Editing an antibody Fv against a staphylococcal protein from Arcicella

The starting design is an antibody Fv that sits across a mostly helical surface of its target, a staphylococcal protein from Arcicella, possibly one domain of it.

Target: METSMSNTRIFFLVQQYHEMMSDNMQYIQEGIILLKQHFIQGTKTEELEKIEDELSSLHEQHTQNIYTCLQIKQAYLTDNKIIMNQLNQIFCMIECSIFRAECDFRRLIKRISE

Starting design: VH: EVQLVESGGGLIQPGGSLRLSCVVSGFIITERSMSWIRQAPGKGLEWVSVIGSEGETAYADSVKGRFTISRDSSQNTLYLQMNSLRAEDTAVYYCARGPDLFSAWGQGTLVTVSS VL: DIQMTQSPSPLSASVGDRVTITCQASQDISFYLNWYQQKPGKAPKLLIHDATFLQAGVPSRFSGSGSGTDFTFTISSLQPEDIATYYCQQSYSDSDTFGGGTKVEIK

The two are predicted to dock like this:
């Protein structure tokens, strides 16, 4: 733990993460819509139910990440001293959550395309 | 479909001014960070400037004080005002979406600064 | 500024070959490294973000690895459409910097 990032640098990275999670969310929402169409047509299998559960989990995961990104952006823009004093710690936690979500998203997308 | 279309490039003398435009479609320009990146003929890529979704800006040292990034939400357009142009500003100028990850790019517009 | 050094440049290979491009940063940039492909007369295209994550729609023959100062970009089996110049780019500092590029050509 040698150097921490500046609050300005963290702010720009959080903007990038917000945009990335939003892009993934678009794919997740499209996938949920497609599965609901299959279920209406009566083609519900155990594998499709597992994919639905994974998409729902990804949706929640991405929703929480987006919300946290928005809270950090708001705190930066309003100079919330309490949050700004803890920003490096908060960023470390959100970054871990972002990359976990990215990893899970990429794994599911690869599986669905097969 | 995301599209970015640059315009406004041309031939200009040293010390002159030029304004580049980038019309975007497929997203609302104020919801995303936008950057200008340039490429001198036969050379690599160089980041120039960014405007964040909240309006905050940053510039490369080589253009600071001479270039101004801005946007017009009603026209969904990004701008780069270039003043006090120098021969070393000669490049293809790309607009790109992103502050650090440049996920979408325009086709570029050529700026040539010479006598 | 963080300097990014790419090698080799240029690189000649045959269709089907495994192609490896390296990128070295002048300081530790953790995993904040991205890879772009630029075909002649075209804008760059983002392939890999944060060292290892493939963008949606990018073929699986492309991969990235590394952290710290040394990063590797690999095409497992070169295809004719992969002829391009490849750039690394760090996003660790306030000023993004790109590598000098590696032009991949057919033997």
């Amino acid at each position: 733990m040698e150097t921490s990032m500046s609050n300005t640098r963290i702010f720009f990275l959080v903007q990038q993460y917000h945009e990335m999670m939003s892009d993934n969310m678009q794919y997740i929402q499209e996938g949920i819509i497609l599965l609901k169409q299959h279920f209406i047509q009566g083609t519900k299998t155990e594998e499709l139910e597992k994919i639905e559960d994974e998409l729902s989990s990804l949706h929640e995961q991405h929703t929480q990440n987006i919300y946290t990104c928005l809270q950090i952006k708001q705190a930066y823009l309003t100079d919330n001293k309490i949050i700004m004093n803890q920003l490096n710690q908060i960023f470390c936690m959100i970054e871990c959550s972002i990359f976990r979500a990215e990893c899970d998203f990429r794994r599911l997308i690869k599986r669905i395309s097969e | 479909e995301v599209q970015l279309v640059e315009s406004g490039g041309g031939l200009i003398q040293p010390g002159g001014s030029l304004r580049l435009s980038c019309v975007v479609s497929g997203f609302i320009i104020t919801e995303r960070s936008m950057s200008w990146i340039r490429q001198a003929p036969g050379k690599g890529l160089e980041w120039v400037s960014v405007i964040g979704s909240e309006g905050e800006t940053a510039y490369a040292d080589s253009v600071k004080g001479r270039f101004t990034i801005s946007r017009d939400s009603s026209q969904n357009t990004l701008y780069l005002q270039m003043n006090s142009l120098r021969a070393e500003d000669t490049a293809v100028y790309y607009c790109a979406r992103g502050p650090d990850l440049f996920s979408a790019w325009g086709q570029g517009t050529l700026v040539t600064v010479s006598s | 500024d963080i300097q990014m050094t790419q090698s080799p440049s240029p690189l000649s290979a045959s269709v089907g070959d495994r192609v490896t491009i390296t990128c070295q940063a002048s300081q530790d940039i953790s995993f904040y490294l991205n890879w772009y492909q630029q075909k002649p007369g075209k804008a760059p295209k983002l392939l890999i973000h944060d060292a290892t994550f493939l963008q949606a729609g990018v073929p699986s023959r492309f991969s990235g690895s590394g952290s710290g100062t040394d990063f590797t970009f690999t095409i497992s089996s070169l295809q004719p459409e992969d002829i391009a110049t490849y750039y690394c780019q760090q996003s660790y500092s306030d000023s993004d910097t790109f590598g000098g590029g590696t032009k991949v050509e057919i033997k």

All structures and binding outcomes here are computed predictions, not measurements. Numbering is sequential along each chain. Binder residues are labelled heavy-chain or light-chain; all others are the target's.

The heavy-chain loops follow the helix running from Arg9 to Asp23 and also reach Lys73 and Leu77. The light-chain loops cover Met5 and a patch including Glu95 and Phe99. Each variant is built on and compared with the parent, the best design so far, which only an improvement replaces.

1. Problem: How does heavy-chain Asp100→Glu + light-chain Tyr92→Phe fare? Solution: It scores about level with the parent. The longer acid keeps the salt bridge to Arg9 and reaches Gln16, while the phenylalanine stays on Met5 and adds Thr3. These extra contacts bring no evident benefit.

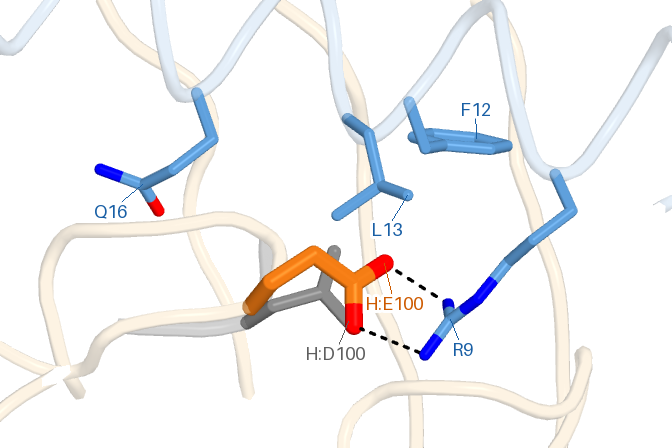
Heavy-chain Asp100→Glu, with the old side chain gray, the new one orange, and target Arg9, Phe12, Leu13 and Gln16 blue. In every panel, a dashed line is a polar contact in that particular model; a bond that most other predictions lack is treated as absent in the text.

2. Problem: What follows from heavy-chain Val50→Phe + heavy-chain Asp100→Gln + light-chain Ala56→Gln + light-chain Ser93→Glu? Solution: The set is predicted to destabilize the complex. The original residues meet Phe12, Arg9 and Tyr27, but the variant cannot be placed reliably, so contacts cannot identify the cause.

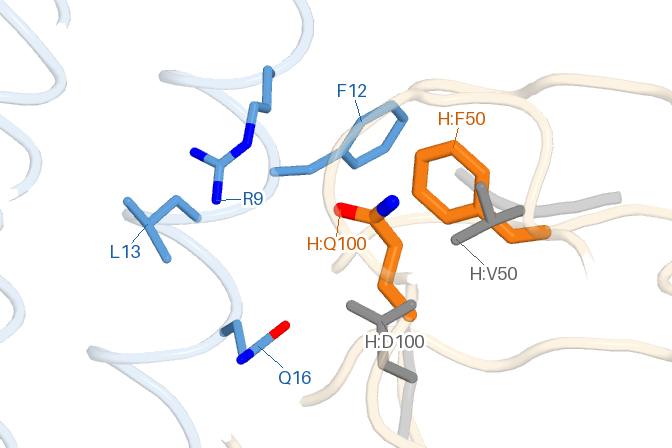
Heavy-chain Asp100→Gln + heavy-chain Val50→Phe, with target Arg9, Phe12, Leu13 and Gln16.

3. Problem: What about heavy-chain Glu54→Tyr + heavy-chain Pro99→Tyr? Solution: This pair scores far below the parent. It replaces an acid paired with Lys73 and a proline resting on Gln16. Where the tyrosines settle is uncertain, and either could be responsible.

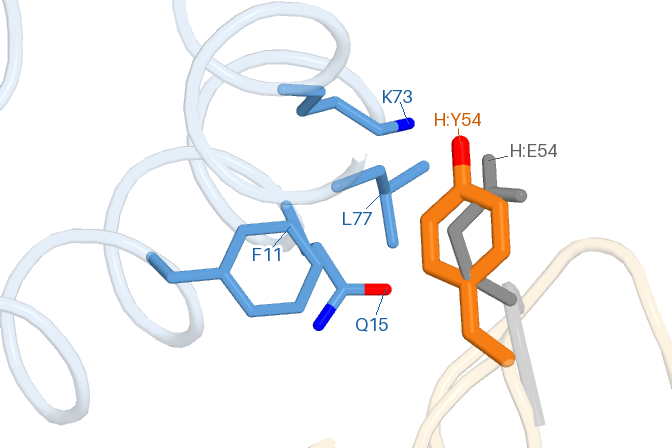
Heavy-chain Glu54→Tyr, with target Phe11, Gln15, Lys73 and Leu77.

4. Problem: What does heavy-chain Asp100→Val do? Solution: It is expected to enhance affinity greatly and is carried forward. This CDR-H3 position trades its Arg9 salt bridge for packing against Phe12 and Leu13. Burying a charge costs favorable interactions with water, so a compact nonpolar side chain probably suits this patch better.

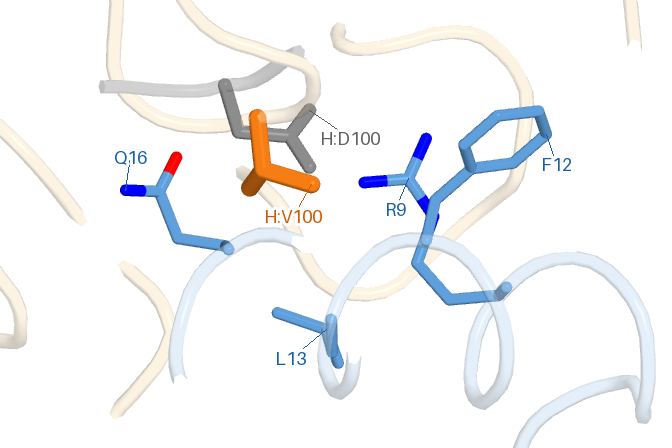
Heavy-chain Asp100→Val, with target Arg9, Phe12, Leu13 and Gln16.

5. Problem: How does heavy-chain Val50→Ile compare? Solution: It scores below the parent. Both side chains lean on Phe12, while heavy-chain Glu56 loses touch with Leu77. The extra carbon may nudge CDR-H2 out of position.

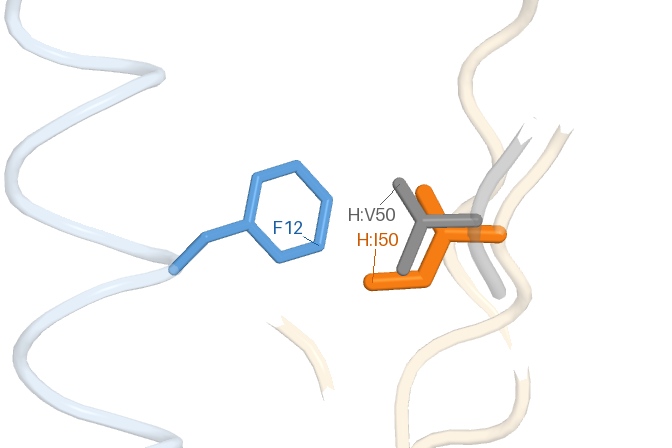
Heavy-chain Val50→Ile, with target Phe12.

6. Problem: What is the effect of heavy-chain Glu56→Gln? Solution: Predicted affinity is essentially unchanged. The amide holds Phe11 and releases Leu77, suggesting that this CDR-H2 position needs no charge.

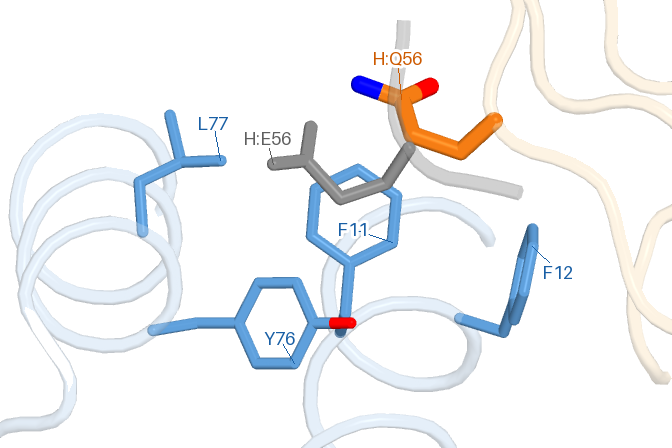
Heavy-chain Glu56→Gln, with target Phe11, Phe12, Tyr76 and Leu77.

7. Problem: What happens with light-chain Ser91→Ala + light-chain Tyr92→Phe? Solution: The pair is predicted to stabilize the complex, and both edits are kept. Alanine preserves the backbone hydrogen bond to Arg9. Phenylalanine gives up hydrogen bonds to the Thr3 and Ser4 backbone and lies against Ser4 and Met5. Shedding hydroxyls may make CDR-L3 easier to bury, though neither edit is tested alone.

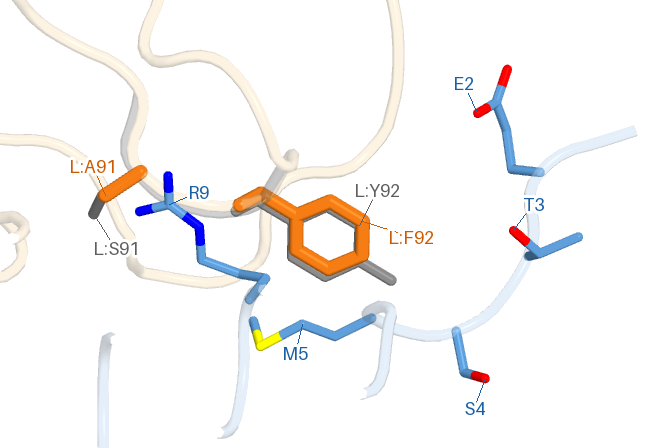
Light-chain Ser91→Ala + light-chain Tyr92→Phe, with target Thr3, Ser4, Met5 and Arg9.

8. Problem: How does heavy-chain Thr57→Ser + light-chain Leu54→Glu fare? Solution: It roughly ties with the parent. Before and after, the first position only grazes Phe12, and the second hydrogen-bonds to Arg106 through backbone. Neither side chain appears to matter much.

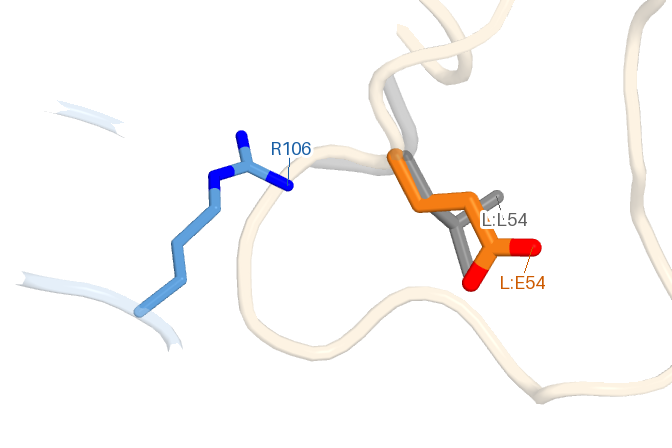
Light-chain Leu54→Glu, with target Arg106.

9. Problem: What results from heavy-chain Val100→Gln + light-chain Gln27→Asn + light-chain Leu54→Phe + light-chain Asp94→His? Solution: These edits are expected to reduce affinity sharply. Glutamine loses the valine's packing on Phe12, Leu13 and Gln16. Histidine meets Phe12 but forfeits hydrogen bonds to Ser6 and Arg9, phenylalanine loses the one to Arg106, and asparagine makes no lasting contact. The lost valine is a plausible cause, but the effects cannot be separated.

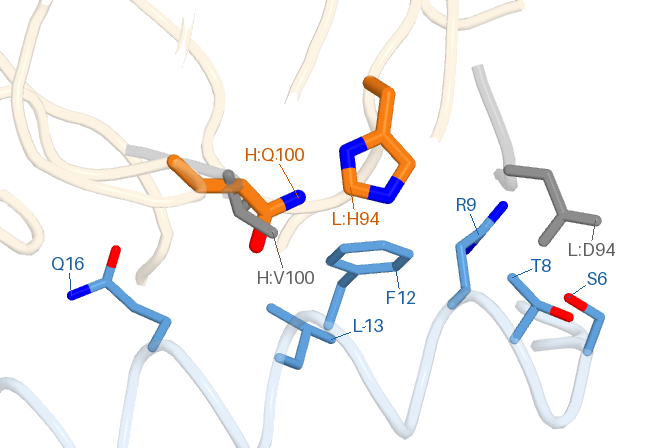
Heavy-chain Val100→Gln + light-chain Asp94→His, with target Ser6, Arg9, Phe12, Leu13 and Gln16.

10. Problem: What about heavy-chain Glu54→Trp + heavy-chain Glu56→Gln + heavy-chain Leu101→Phe + light-chain Asp96→Ser? Solution: This variant scores above the parent and replaces it. Tryptophan exchanges the Lys73 salt bridge for broad packing across Phe11, Val14, Gln15, His18 and Lys73. Glutamine rests on Phe11 and Phe12, phenylalanine adds Tyr17, and serine gives up a salt bridge to Arg9. Together, the new packing seems to outweigh the lost charge pairs.

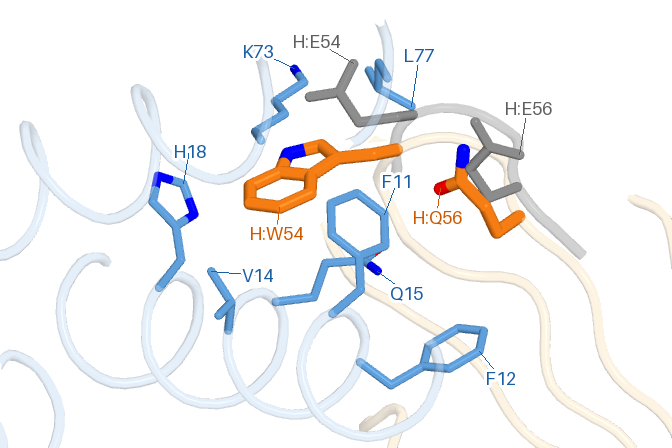
Heavy-chain Glu54→Trp + heavy-chain Glu56→Gln, with target Phe11, Phe12, Val14, Gln15, His18 and Lys73.

11. Problem: What does heavy-chain Pro99→Ala do? Solution: Predicted stability stays about the same. Proline sits against Gln15 and Gln16, whereas alanine touches Phe12 and makes a backbone hydrogen bond to Gln16, apparently an even exchange.

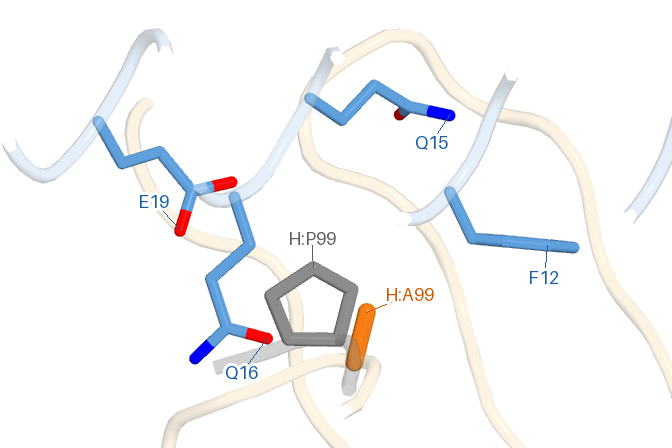
Heavy-chain Pro99→Ala, with target Phe12, Gln15, Gln16 and Glu19.

12. Problem: How does heavy-chain Gln56→Val + light-chain Gln27→Asp compare? Solution: It scores about the same as the parent. Valine covers Phe11 and Phe12 as glutamine does, and the light-chain edit loses only a glancing contact with Glu2.

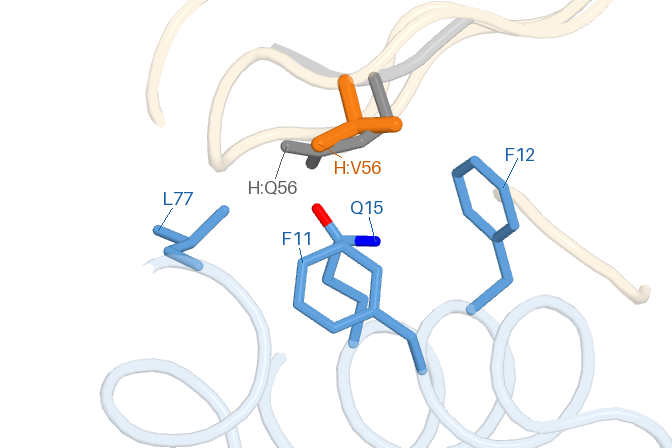
Heavy-chain Gln56→Val, with target Phe11, Phe12, Gln15 and Leu77.

13. Problem: What follows from heavy-chain Trp54→Arg + light-chain Ala56→Val? Solution: The edits are predicted to destabilize the complex. Arginine abandons the tryptophan's broad footprint and packs only against Leu77, while valine merely brushes the target. Losing the ring is the likelier cause, though it is not isolated.

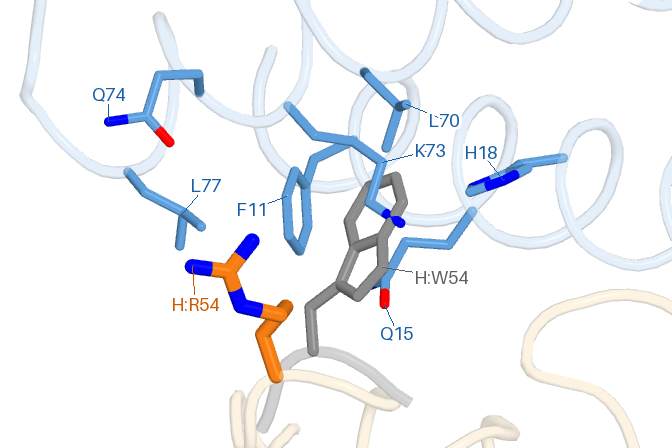
Heavy-chain Trp54→Arg, with target Phe11, Gln15, His18, Lys73 and Leu77.

14. Problem: What happens with heavy-chain Ser33→Gly + light-chain Asp94→Thr? Solution: Little change in affinity is expected. Side-chain hydrogen bonds to Glu19 and Ser6 disappear, while backbone bonds to Glu19 and Arg9 persist. The side-chain bonds therefore look dispensable.

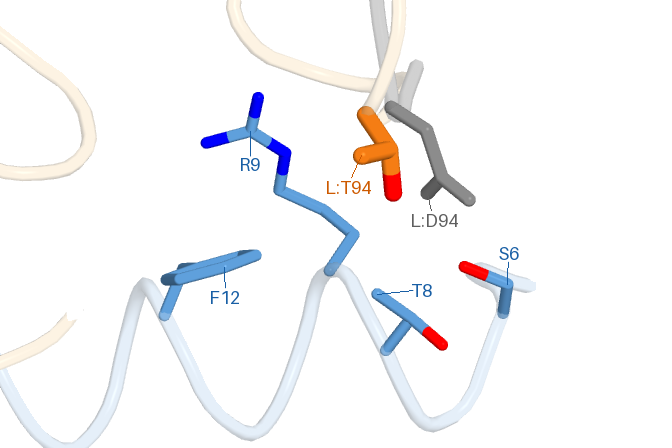
Light-chain Asp94→Thr, with target Ser6, Thr8, Arg9 and Phe12.

15. Problem: What is the effect of heavy-chain Ser33→Leu? Solution: It is expected to reduce affinity. Leucine reaches Phe12 and Gln15 but loses the side-chain hydrogen bond to Glu19. Heavy-chain Ser53 also loses its bonds to Gln15 and Glu19, and heavy-chain Trp54 leaves Val14, suggesting that bulk in CDR-H1 disturbs neighboring CDR-H2.

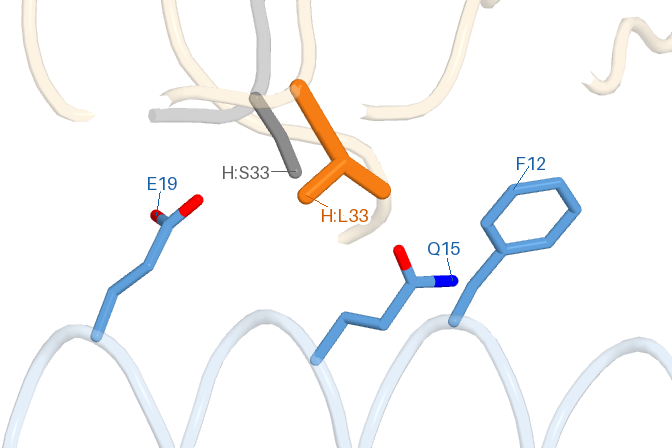
Heavy-chain Ser33→Leu, with target Phe12, Gln15 and Glu19.

16. Problem: How does heavy-chain Ser33→Thr + light-chain Tyr32→Leu + light-chain Ala91→Gly + light-chain Phe92→Leu fare? Solution: It scores far below the parent. Threonine retains the Glu19 bonds, glycine makes a backbone bond to Arg9, and both leucines still touch Met5. The tyrosine's packing and hydrogen bond with Glu95 vanish, which may matter, although any of the edits could contribute.

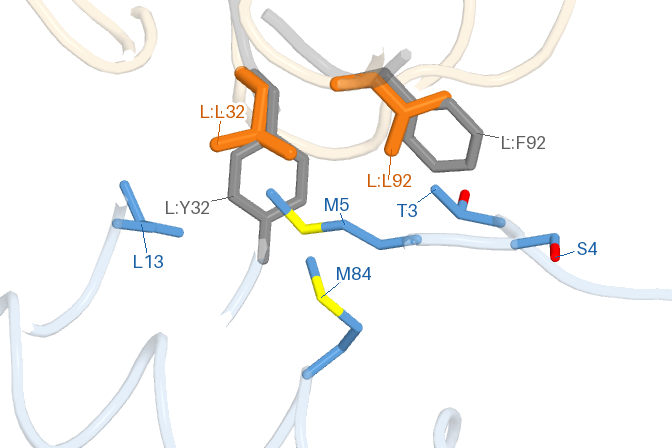
Light-chain Tyr32→Leu + light-chain Phe92→Leu, with the old binder overlaid on the new pose beside target Thr3, Ser4, Met5 and Leu13.

17. Problem: What does heavy-chain Val100→Asp do? Solution: It is predicted to destabilize the complex. Aspartate regains the Arg9 salt bridge and keeps Leu13 and Gln16, but loses Phe12. This supports the inference that nonpolar packing is worth more here than a charge pair.

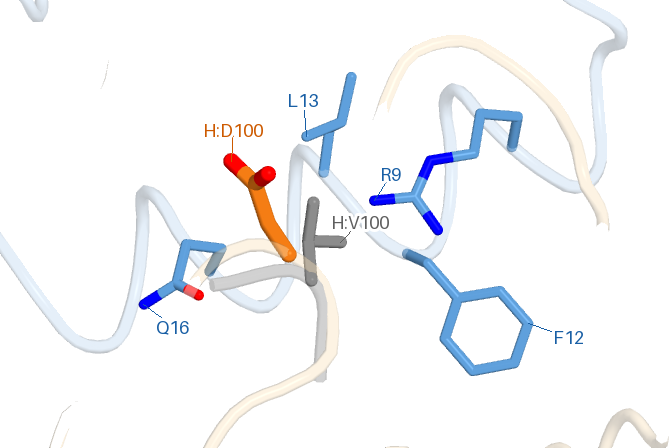
Heavy-chain Val100→Asp, with target Arg9, Phe12, Leu13 and Gln16.

The best design overall is variant 10, which scores far above the start and has a confidently predicted interface. It carries heavy-chain Glu54→Trp + Glu56→Gln + Asp100→Val + Leu101→Phe and light-chain Ser91→Ala + Tyr92→Phe + Asp96→Ser.

Final design: VH: EVQLVESGGGLIQPGGSLRLSCVVSGFIITERSMSWIRQAPGKGLEWVSVIGSWGQTAYADSVKGRFTISRDSSQNTLYLQMNSLRAEDTAVYYCARGPVFFSAWGQGTLVTVSS VL: DIQMTQSPSPLSASVGDRVTITCQASQDISFYLNWYQQKPGKAPKLLIHDATFLQAGVPSRFSGSGSGTDFTFTISSLQPEDIATYYCQQAFSDSSTFGGGTKVEIK

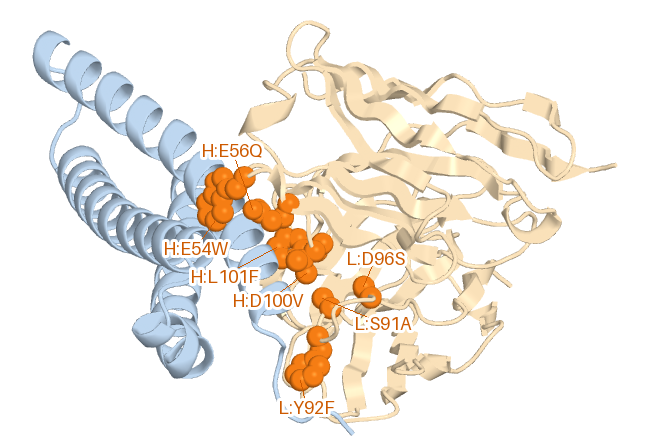
The whole final complex, with the target pale blue, the binder pale orange, and side chains that differ from the start as orange spheres.

Against this target, the predictions favor nonpolar coverage of the helix from Phe11 to His18. The clearest preference is for a compact hydrophobic residue, heavy-chain Val100, against Phe12 and Leu13. Grouped edits also support aromatic rings: heavy-chain Trp54 between Phe11, His18 and Lys73, heavy-chain Phe101 against Tyr17, and light-chain Phe92 against Met5, beside a small light-chain Ala91.

Around this core, the favored design keeps heavy-chain Arg32 paired with Asp23, light-chain Tyr32 bonded to Glu95, light-chain Phe31 and light-chain Phe53 on Phe99, and backbone hydrogen bonds to Arg9, Gln15, Gln16 and Glu19. Heavy-chain position 56 tolerates glutamate, glutamine or valine. The predictions discourage extra bulk at heavy-chain positions 33 and 50, acidic or polar residues at heavy-chain position 100 and, less certainly, removing the rings of heavy-chain Trp54 or light-chain Tyr32.